A tryptophan lay among methionines, leucines and phenylalanines at the binding site of this target, an EF-hand domain-containing protein from Caenogastropoda. All structures and changes in binding described here came from computation, not experiment.

Target sequence: MGNTHLKAIKKKKQVKMSQDTQRTYFRAEFQSMGDVLGDGRLNKQEFTRLVSLLGLPDAATSAEVLWNKTAKQEGGKMRIEEYCDLMADPAVDSKTDMWRKLFAKFDTDGSGYASRQDVIEGLENIGIPVNDEMKAKIKAMDSDRDGRIYYGDFLKMQLLKK

Starting minibinder, 75 residues: MSEEEEEDLATLIDALLRFTANLFEDAIEARDPESIRFFRKILRALRRMLRKIKRDTALVRRIRRMLDEQERRAA

The two are predicted to dock like this:
């Protein structure tokens, strides 16, 4: 009867991830760009690049609209709390969730990380075969070599592509 | 399938296309013909799936151009 228990635990898997899991992912997104700058705030160009990576349609125009609508401190930079509140809007989330949605297939408990094996199995379960080159790239995402791939590390790998 | 479920699936396929396209570019850069063929098959399958759910995106067109470019250089 483990199926019944598992189904009760996962009964809303087709619905949006929990607010706590969402916020964990949003913070990781912000910090993936903020780590580059070191001050923990985003300027407009960094914000535009981030939401473009996240799949925002017509990113140059749409990012400017979102930037201008977001309350910011004097000095014109976005804090992490402002970013997370913006991304939590369902109209924004639905246009920027492709990497979150993919990573959630690996991170089934919503902790913000997955093991290398979880990523391999997650890809295979979706129907994407994993060869040795792909295993090497997955291993490289484990930047701390602790056996855990954090969503921020996964996302940074995508940001570093030329 | 509901419209919401179609949209969710299309979003997941878009992410897989971008993920796999990055690996395909790495394989071309490394001049690894086995990996090039491997990722090409995956990209083509994902493109077909996305077209079946009636999504023809700039990403799908970009990936098609990448595949066509690789074929011309391999010729």

The binder's first helix ran across that tryptophan, Trp99, and the target's surrounding hydrophobic surface, which was edged with lysines. Its second helix met the target loop from Ile128 to Asn131. Each trial mutated the current lead, initially the starting design.

## Trial 1: Asp26Asn + Phe38Tyr

Binder Asp26, in the first helix, formed salt bridges with target Lys137 and Lys161, while Phe38, in the second, rested on target Pro129, Val130 and Asn131. The double mutant ranked lower. Tyr38 hydrogen-bonded to the backbone of Pro129 and Asn131, but Asn26 lost the salt bridges and only grazed target Lys162. Either mutation could have been responsible.

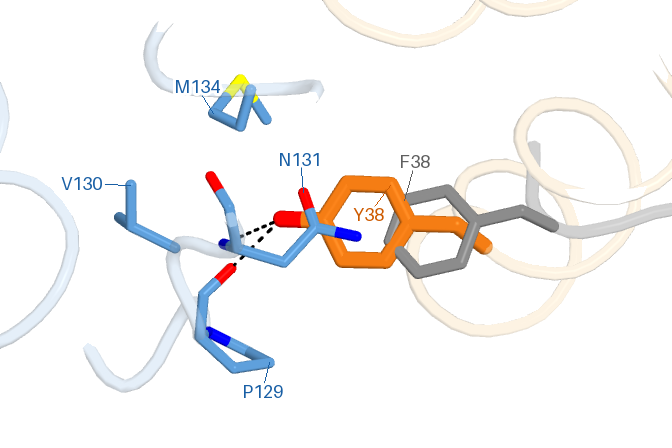
Phe38Tyr beside target Pro129, Val130 and Asn131, with the old side chain gray, the new one orange and target residues blue. The close-ups each come from a single predicted structure, whose polar contacts are dashed; the text goes by what most predictions agree on, which may be fewer bonds.

## Trial 2: Asp8Glu + Leu23Tyr

In the first helix, Asp8 paired with target Lys101, and Leu23 lay against target Met134 and Lys137. This variant was predicted to bind more weakly. Glu8 scarcely reached Lys101 or Lys105, and Tyr23 kept only Lys137. Losing the salt bridge, the methionine contact or both may have caused the decline.

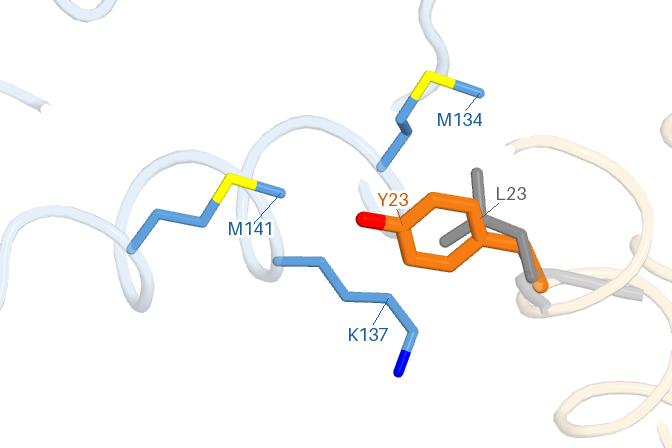
Leu23Tyr with target Met134, Lys137 and Met141.

## Trial 3: Phe38His

Phe38, the binder's ring against the target loop at Pro129 to Asn131, was now changed alone. The design ranked far higher and became the current lead. His38 stayed against Pro129 and Asn131 and hydrogen-bonded to the Pro129 backbone. Binder Ser35 also gained a hydrogen bond to Asn131, and Leu16 reached target Ile126. A compact polar ring probably suited this loop; since tyrosine had also bonded to the backbone, size may have mattered too.

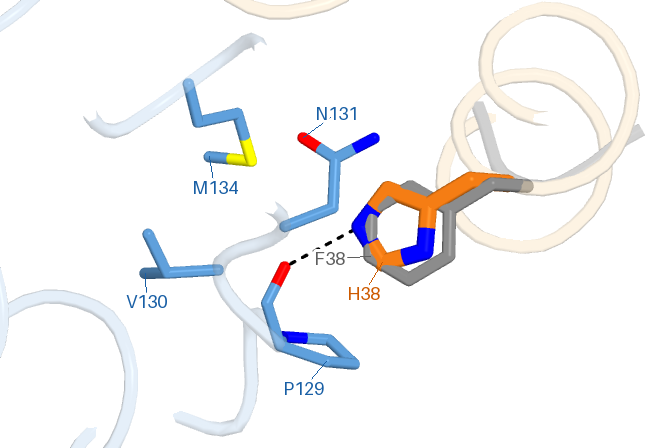
Phe38His against target Pro129, Val130 and Asn131.

## Trial 4: Leu23Ile

Binder Leu23 touched target Met134 and Lys137. With isoleucine there, predicted binding was about the same, and the mutation was not kept. Ile23 held the same partners, suggesting that either aliphatic shape fitted.

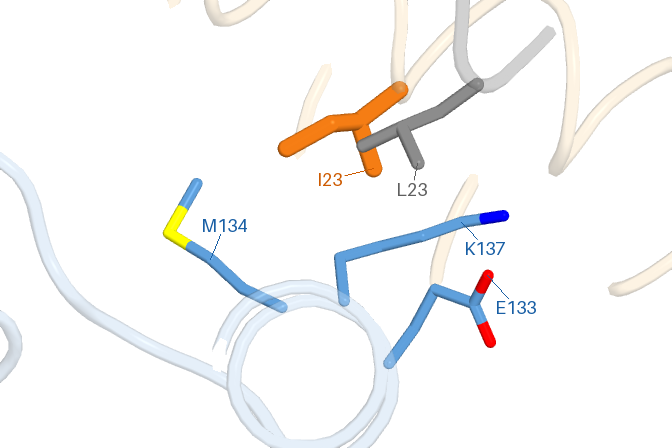
Leu23Ile near target Glu133, Met134 and Lys137.

## Trial 5: Leu23Ile + His38Phe

The same swap beside target Met134 and Lys137 was combined with reverting His38, which bonded to the target's Pro129 backbone. The pair was inferior by the score. Ile23 preserved its contacts and binder Phe19 gained Met134, but the hydrogen bonds from positions 38 and 35 disappeared. Because Leu23Ile alone had been neutral, losing histidine was the likely cause.

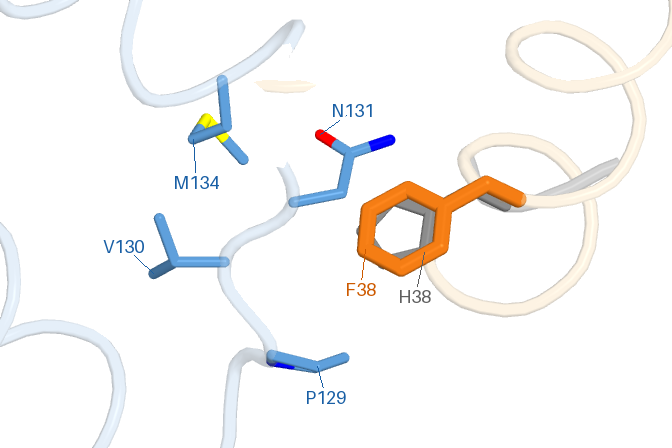
His38Phe beside target Pro129, Val130 and Asn131.

## Trial 6: His38Phe + Lys41Arg

His38 sat against target Pro129 and Asn131, whereas Lys41, a turn along the binder's second helix, had no stable partner. Predicted binding was far weaker. Phe38 still touched both loop residues without the backbone hydrogen bond, and Arg41 made no lasting contact. The missing bond plausibly contributed, but the contacts did not explain why this drop exceeded the previous one.

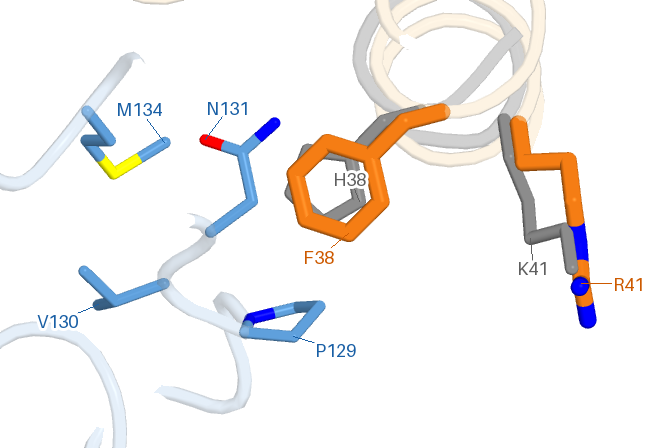
His38Phe + Lys41Arg with target Pro129, Val130 and Asn131.

## Trial 7: Glu7Arg

Glu7, early in the binder's first helix, had no consistent contact with the target. Reversing its charge left the ranking essentially unchanged, and the current lead stood. Arg7 found no partner either, so the position seemed to lie outside the interface.

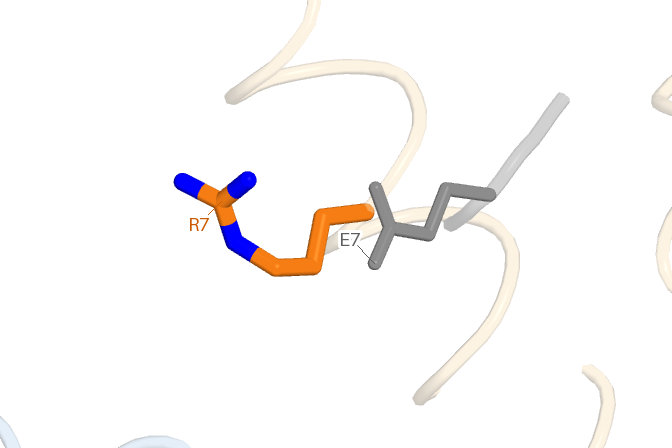
Glu7Arg, with no target residue close enough to draw.

## Trial 8: Ala15Glu + Leu46Gln

Binder Ala15 nestled among target Met98, Trp99 and Leu102, and Leu46, in the second helix, touched target Ile128. The variant ranked far lower. It could not be placed reliably on the target, so its contacts were unknown. Both mutations put polar groups at hydrophobic contacts, and either might have disrupted them.

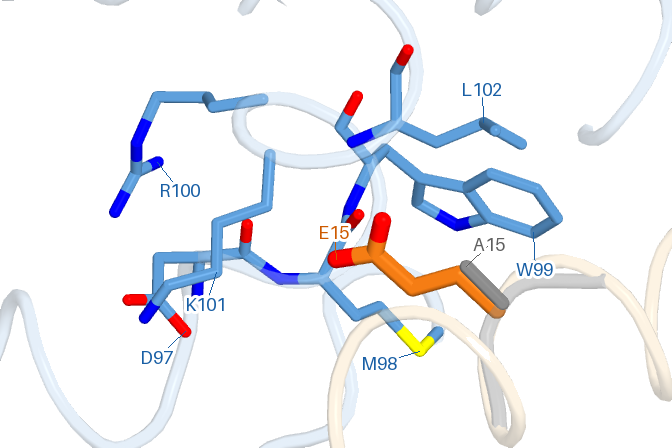
Ala15Glu laid onto the earlier design's pose, among target Met98, Trp99 and Leu102.

## Trial 9: Ala15Glu

Here only Ala15, the binder's methyl group against target Met98, Trp99 and Leu102, was replaced. The mutant was predicted to bind far more weakly, and no dependable binding mode emerged. Glutamate alone was therefore enough, probably because it forced bulk and charge into a tight nonpolar space. The effect of Leu46Gln remained unknown.

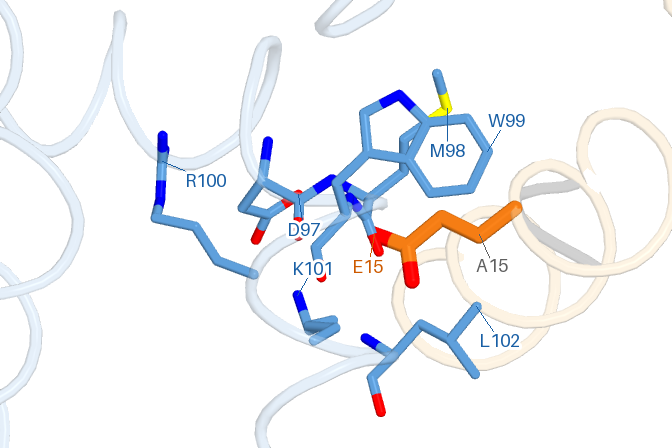
Ala15Glu alone, overlaid on the earlier pose beside target Met98, Trp99 and Leu102.

## Trial 10: Asp8His + Ala15Gln

Binder Asp8 supplied the salt bridge to target Lys101, and Ala15 faced the patch around Trp99. By the score, the result was far inferior, and its position on the target was uncertain. Glutamine is uncharged, so size or polarity at position 15 may have sufficed, although removing Asp8 could also have contributed.

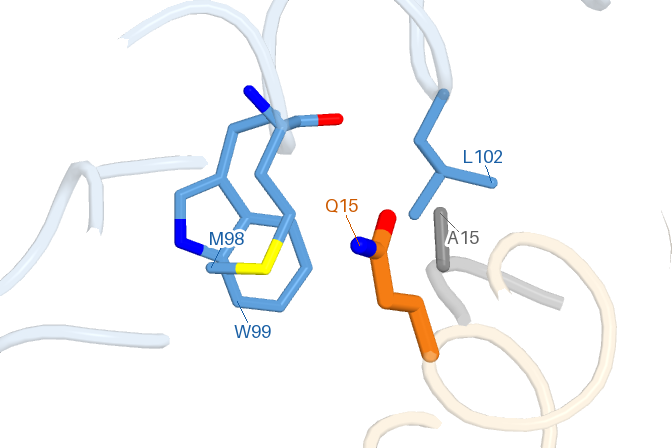
Ala15Gln with target Met98, Trp99 and Leu102.

## Trial 11: Asp26Gly

This mutation removed the binder carboxylate that paired with target Lys137 and Lys161. The design ranked about level with the current lead and was not adopted. Gly26 had no persistent contact, implying that these salt bridges added little, as is common near solvent. That also cast doubt on their loss as the explanation for trial 1.

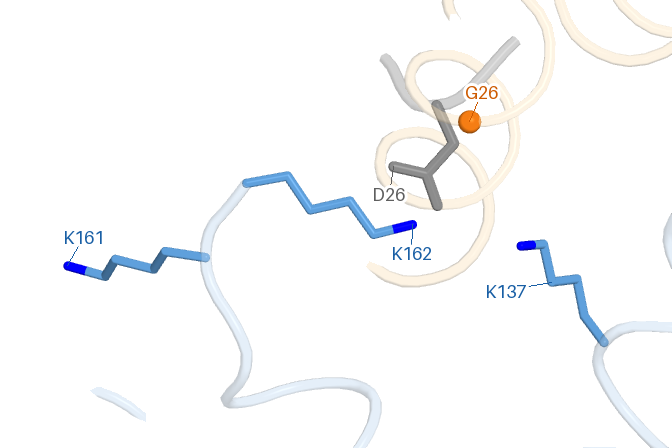
Asp26Gly near target Lys137, Lys161 and Lys162.

## Trial 12: Leu16Val + Asn22Tyr

In the current lead's first helix, Leu16 contacted target Leu102, Ile126 and Ile128, while Asn22 only brushed target Gln158. The pair was predicted to bind far more tightly, and both mutations joined His38 in the current lead.

Val16 retained only Ile128, Tyr22 lay against target Met157 and Lys161, and the binder shifted. Its Leu12 gained target Ile126, Asp14 gained Met98, and Phe19 gained Leu102. Meanwhile binder Thr11 left target Asp97, Asp26 lost its Lys137 salt bridge, and Ser35 lost its Asn131 hydrogen bond. The smaller residue and the new ring may together have reseated the helix, trading polar contacts for hydrophobic ones, but neither was tested alone.

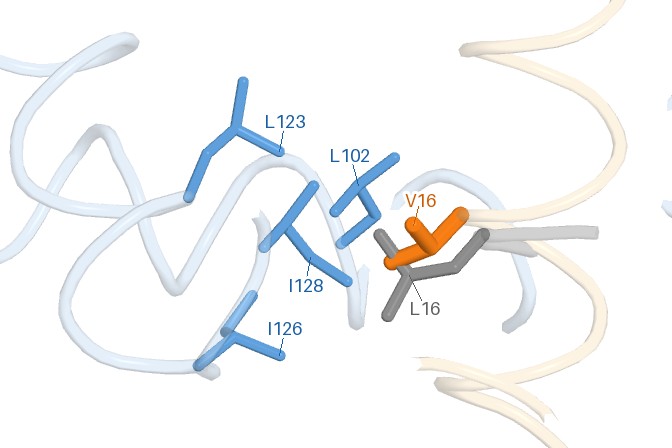
Leu16Val among target Leu102, Leu123, Ile126 and Ile128.

## Trial 13: Ala15Gly + Arg18Gln

Binder Ala15 and Arg18 both leaned on target Met98 and Trp99, with Ala15 also touching Leu102. Changing them gave a far lower rank and no trustworthy model of the complex. Glycine removed a methyl group and may have loosened the helix, while the shorter glutamine may have covered less of Trp99. Their effects could not be separated.

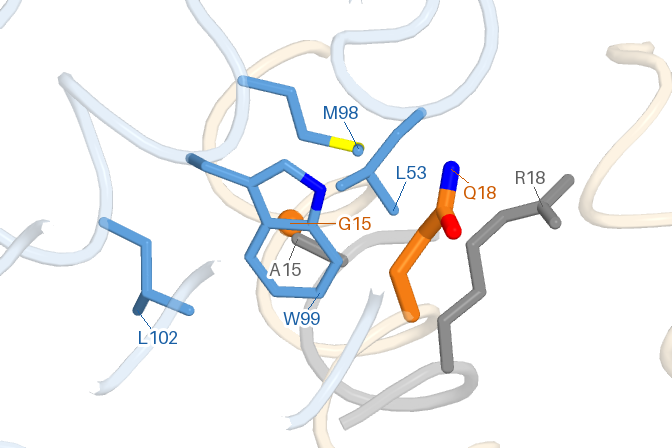
Ala15Gly + Arg18Gln beside target Met98, Trp99 and Leu102.

## Trial 14: Tyr22Asn + Lys41Arg

Binder Tyr22 rested on target Met157 and Lys161, and Lys41 by now touched target Pro129. This combination was far inferior by the score. Asn22 hydrogen-bonded to target Gln158 and kept Lys161, while Arg41 lost Pro129. The binder shifted again, giving Asp26 salt bridges to Lys137 and Lys161 but surrendering the contacts gained by Leu12, Asp14 and Phe19. Since Val16 remained, tyrosine plausibly supported the favored seating, though Lys41Arg clouded that inference.

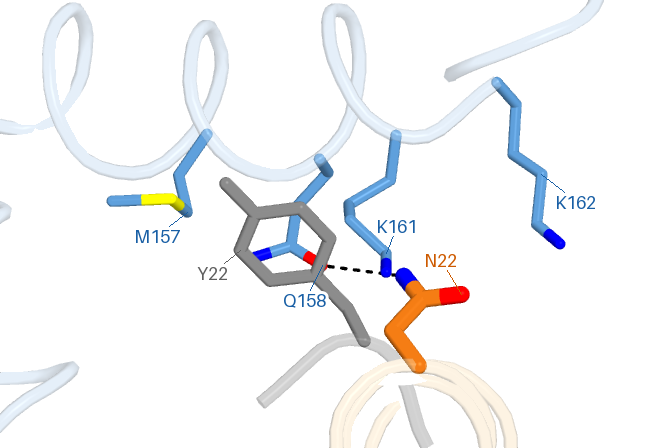
Tyr22Asn with target Met157, Gln158 and Lys161.

## Trial 15: Phe19Asp

Phe19 reached from the binder's first helix into a pocket of target Trp99, Leu102, Leu123, Met141 and Phe154. With aspartate, the design was predicted to bind far more weakly and had no well-defined placement. The likely cost was emptying a hydrophobic pocket while bringing an unpaired charge to it.

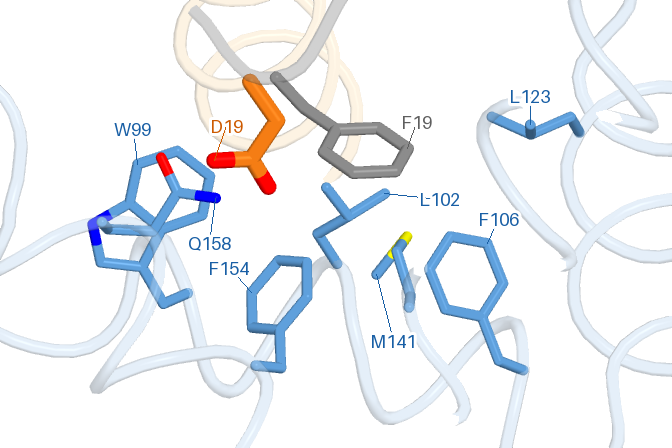
Phe19Asp laid onto the earlier pose, amid target Trp99, Leu102, Leu123, Met141 and Phe154.

## Trial 16: Thr11Gln

Binder Thr11, a turn before Ala15, touched target Met98 and Lys101. The mutant ranked far lower. The longer glutamine may have crowded the target helix, but without a reliable complex there were no contacts to confirm this.

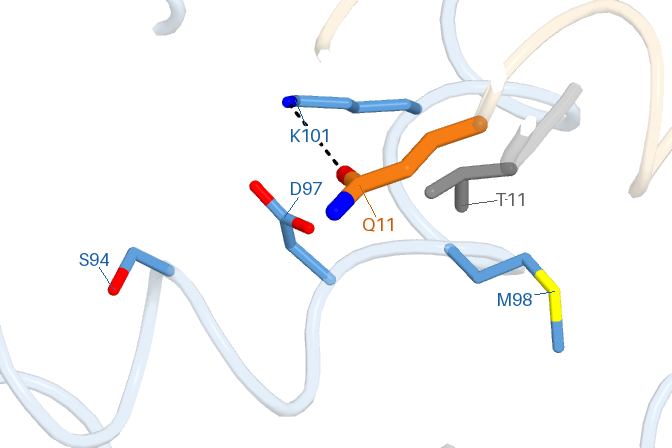
Thr11Gln near target Asp97, Met98 and Lys101.

## The final design and what the target favored

The best design came from trial 12, carried Leu16Val + Asn22Tyr + Phe38His, and ranked far higher than the start, with a confidently predicted interface.

Final sequence: MSEEEEEDLATLIDAVLRFTAYLFEDAIEARDPESIRHFRKILRALRRMLRKIKRDTALVRRIRRMLDEQERRAA

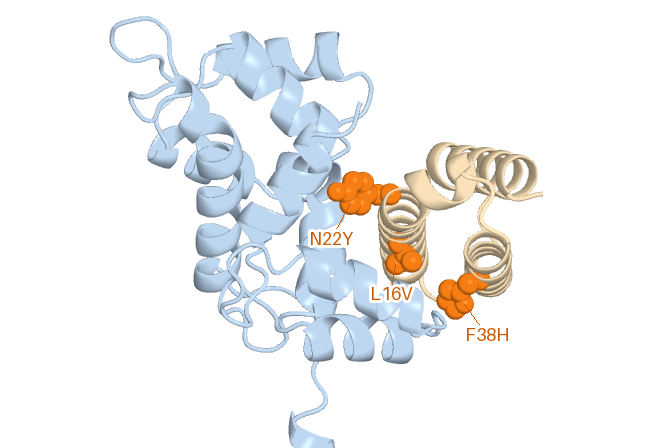
The final complex, with the target pale blue, the binder pale orange and side chains that differ from the start as orange spheres.

The predictions favored a first helix that placed a large hydrophobic ring, Phe19, in the pocket beside target Trp99, with small Ala15 and compact Thr11 against the target helix. Val16 and Tyr22 were favored as a pair, meeting target Ile128 and Met157 respectively. On the second helix, a small hydrogen-bonding ring, His38, best suited the target's Pro129 loop, with Ile42 and Leu46 covering Ile128. Position 23 accepted leucine or isoleucine, and positions 7 and 26 tolerated the single mutations tried before the binder shifted.

The predictions argued against acidic residues at binder positions 15 and 19, glutamine at 11, and a return to phenylalanine at 38. Glycine or glutamine at 15, tyrosine at 23 or 38, arginine at 41, and replacements of Asp8, Arg18 or Leu46 appeared only in lower-ranked pairs, so they warranted caution, though their individual effects remained unresolved.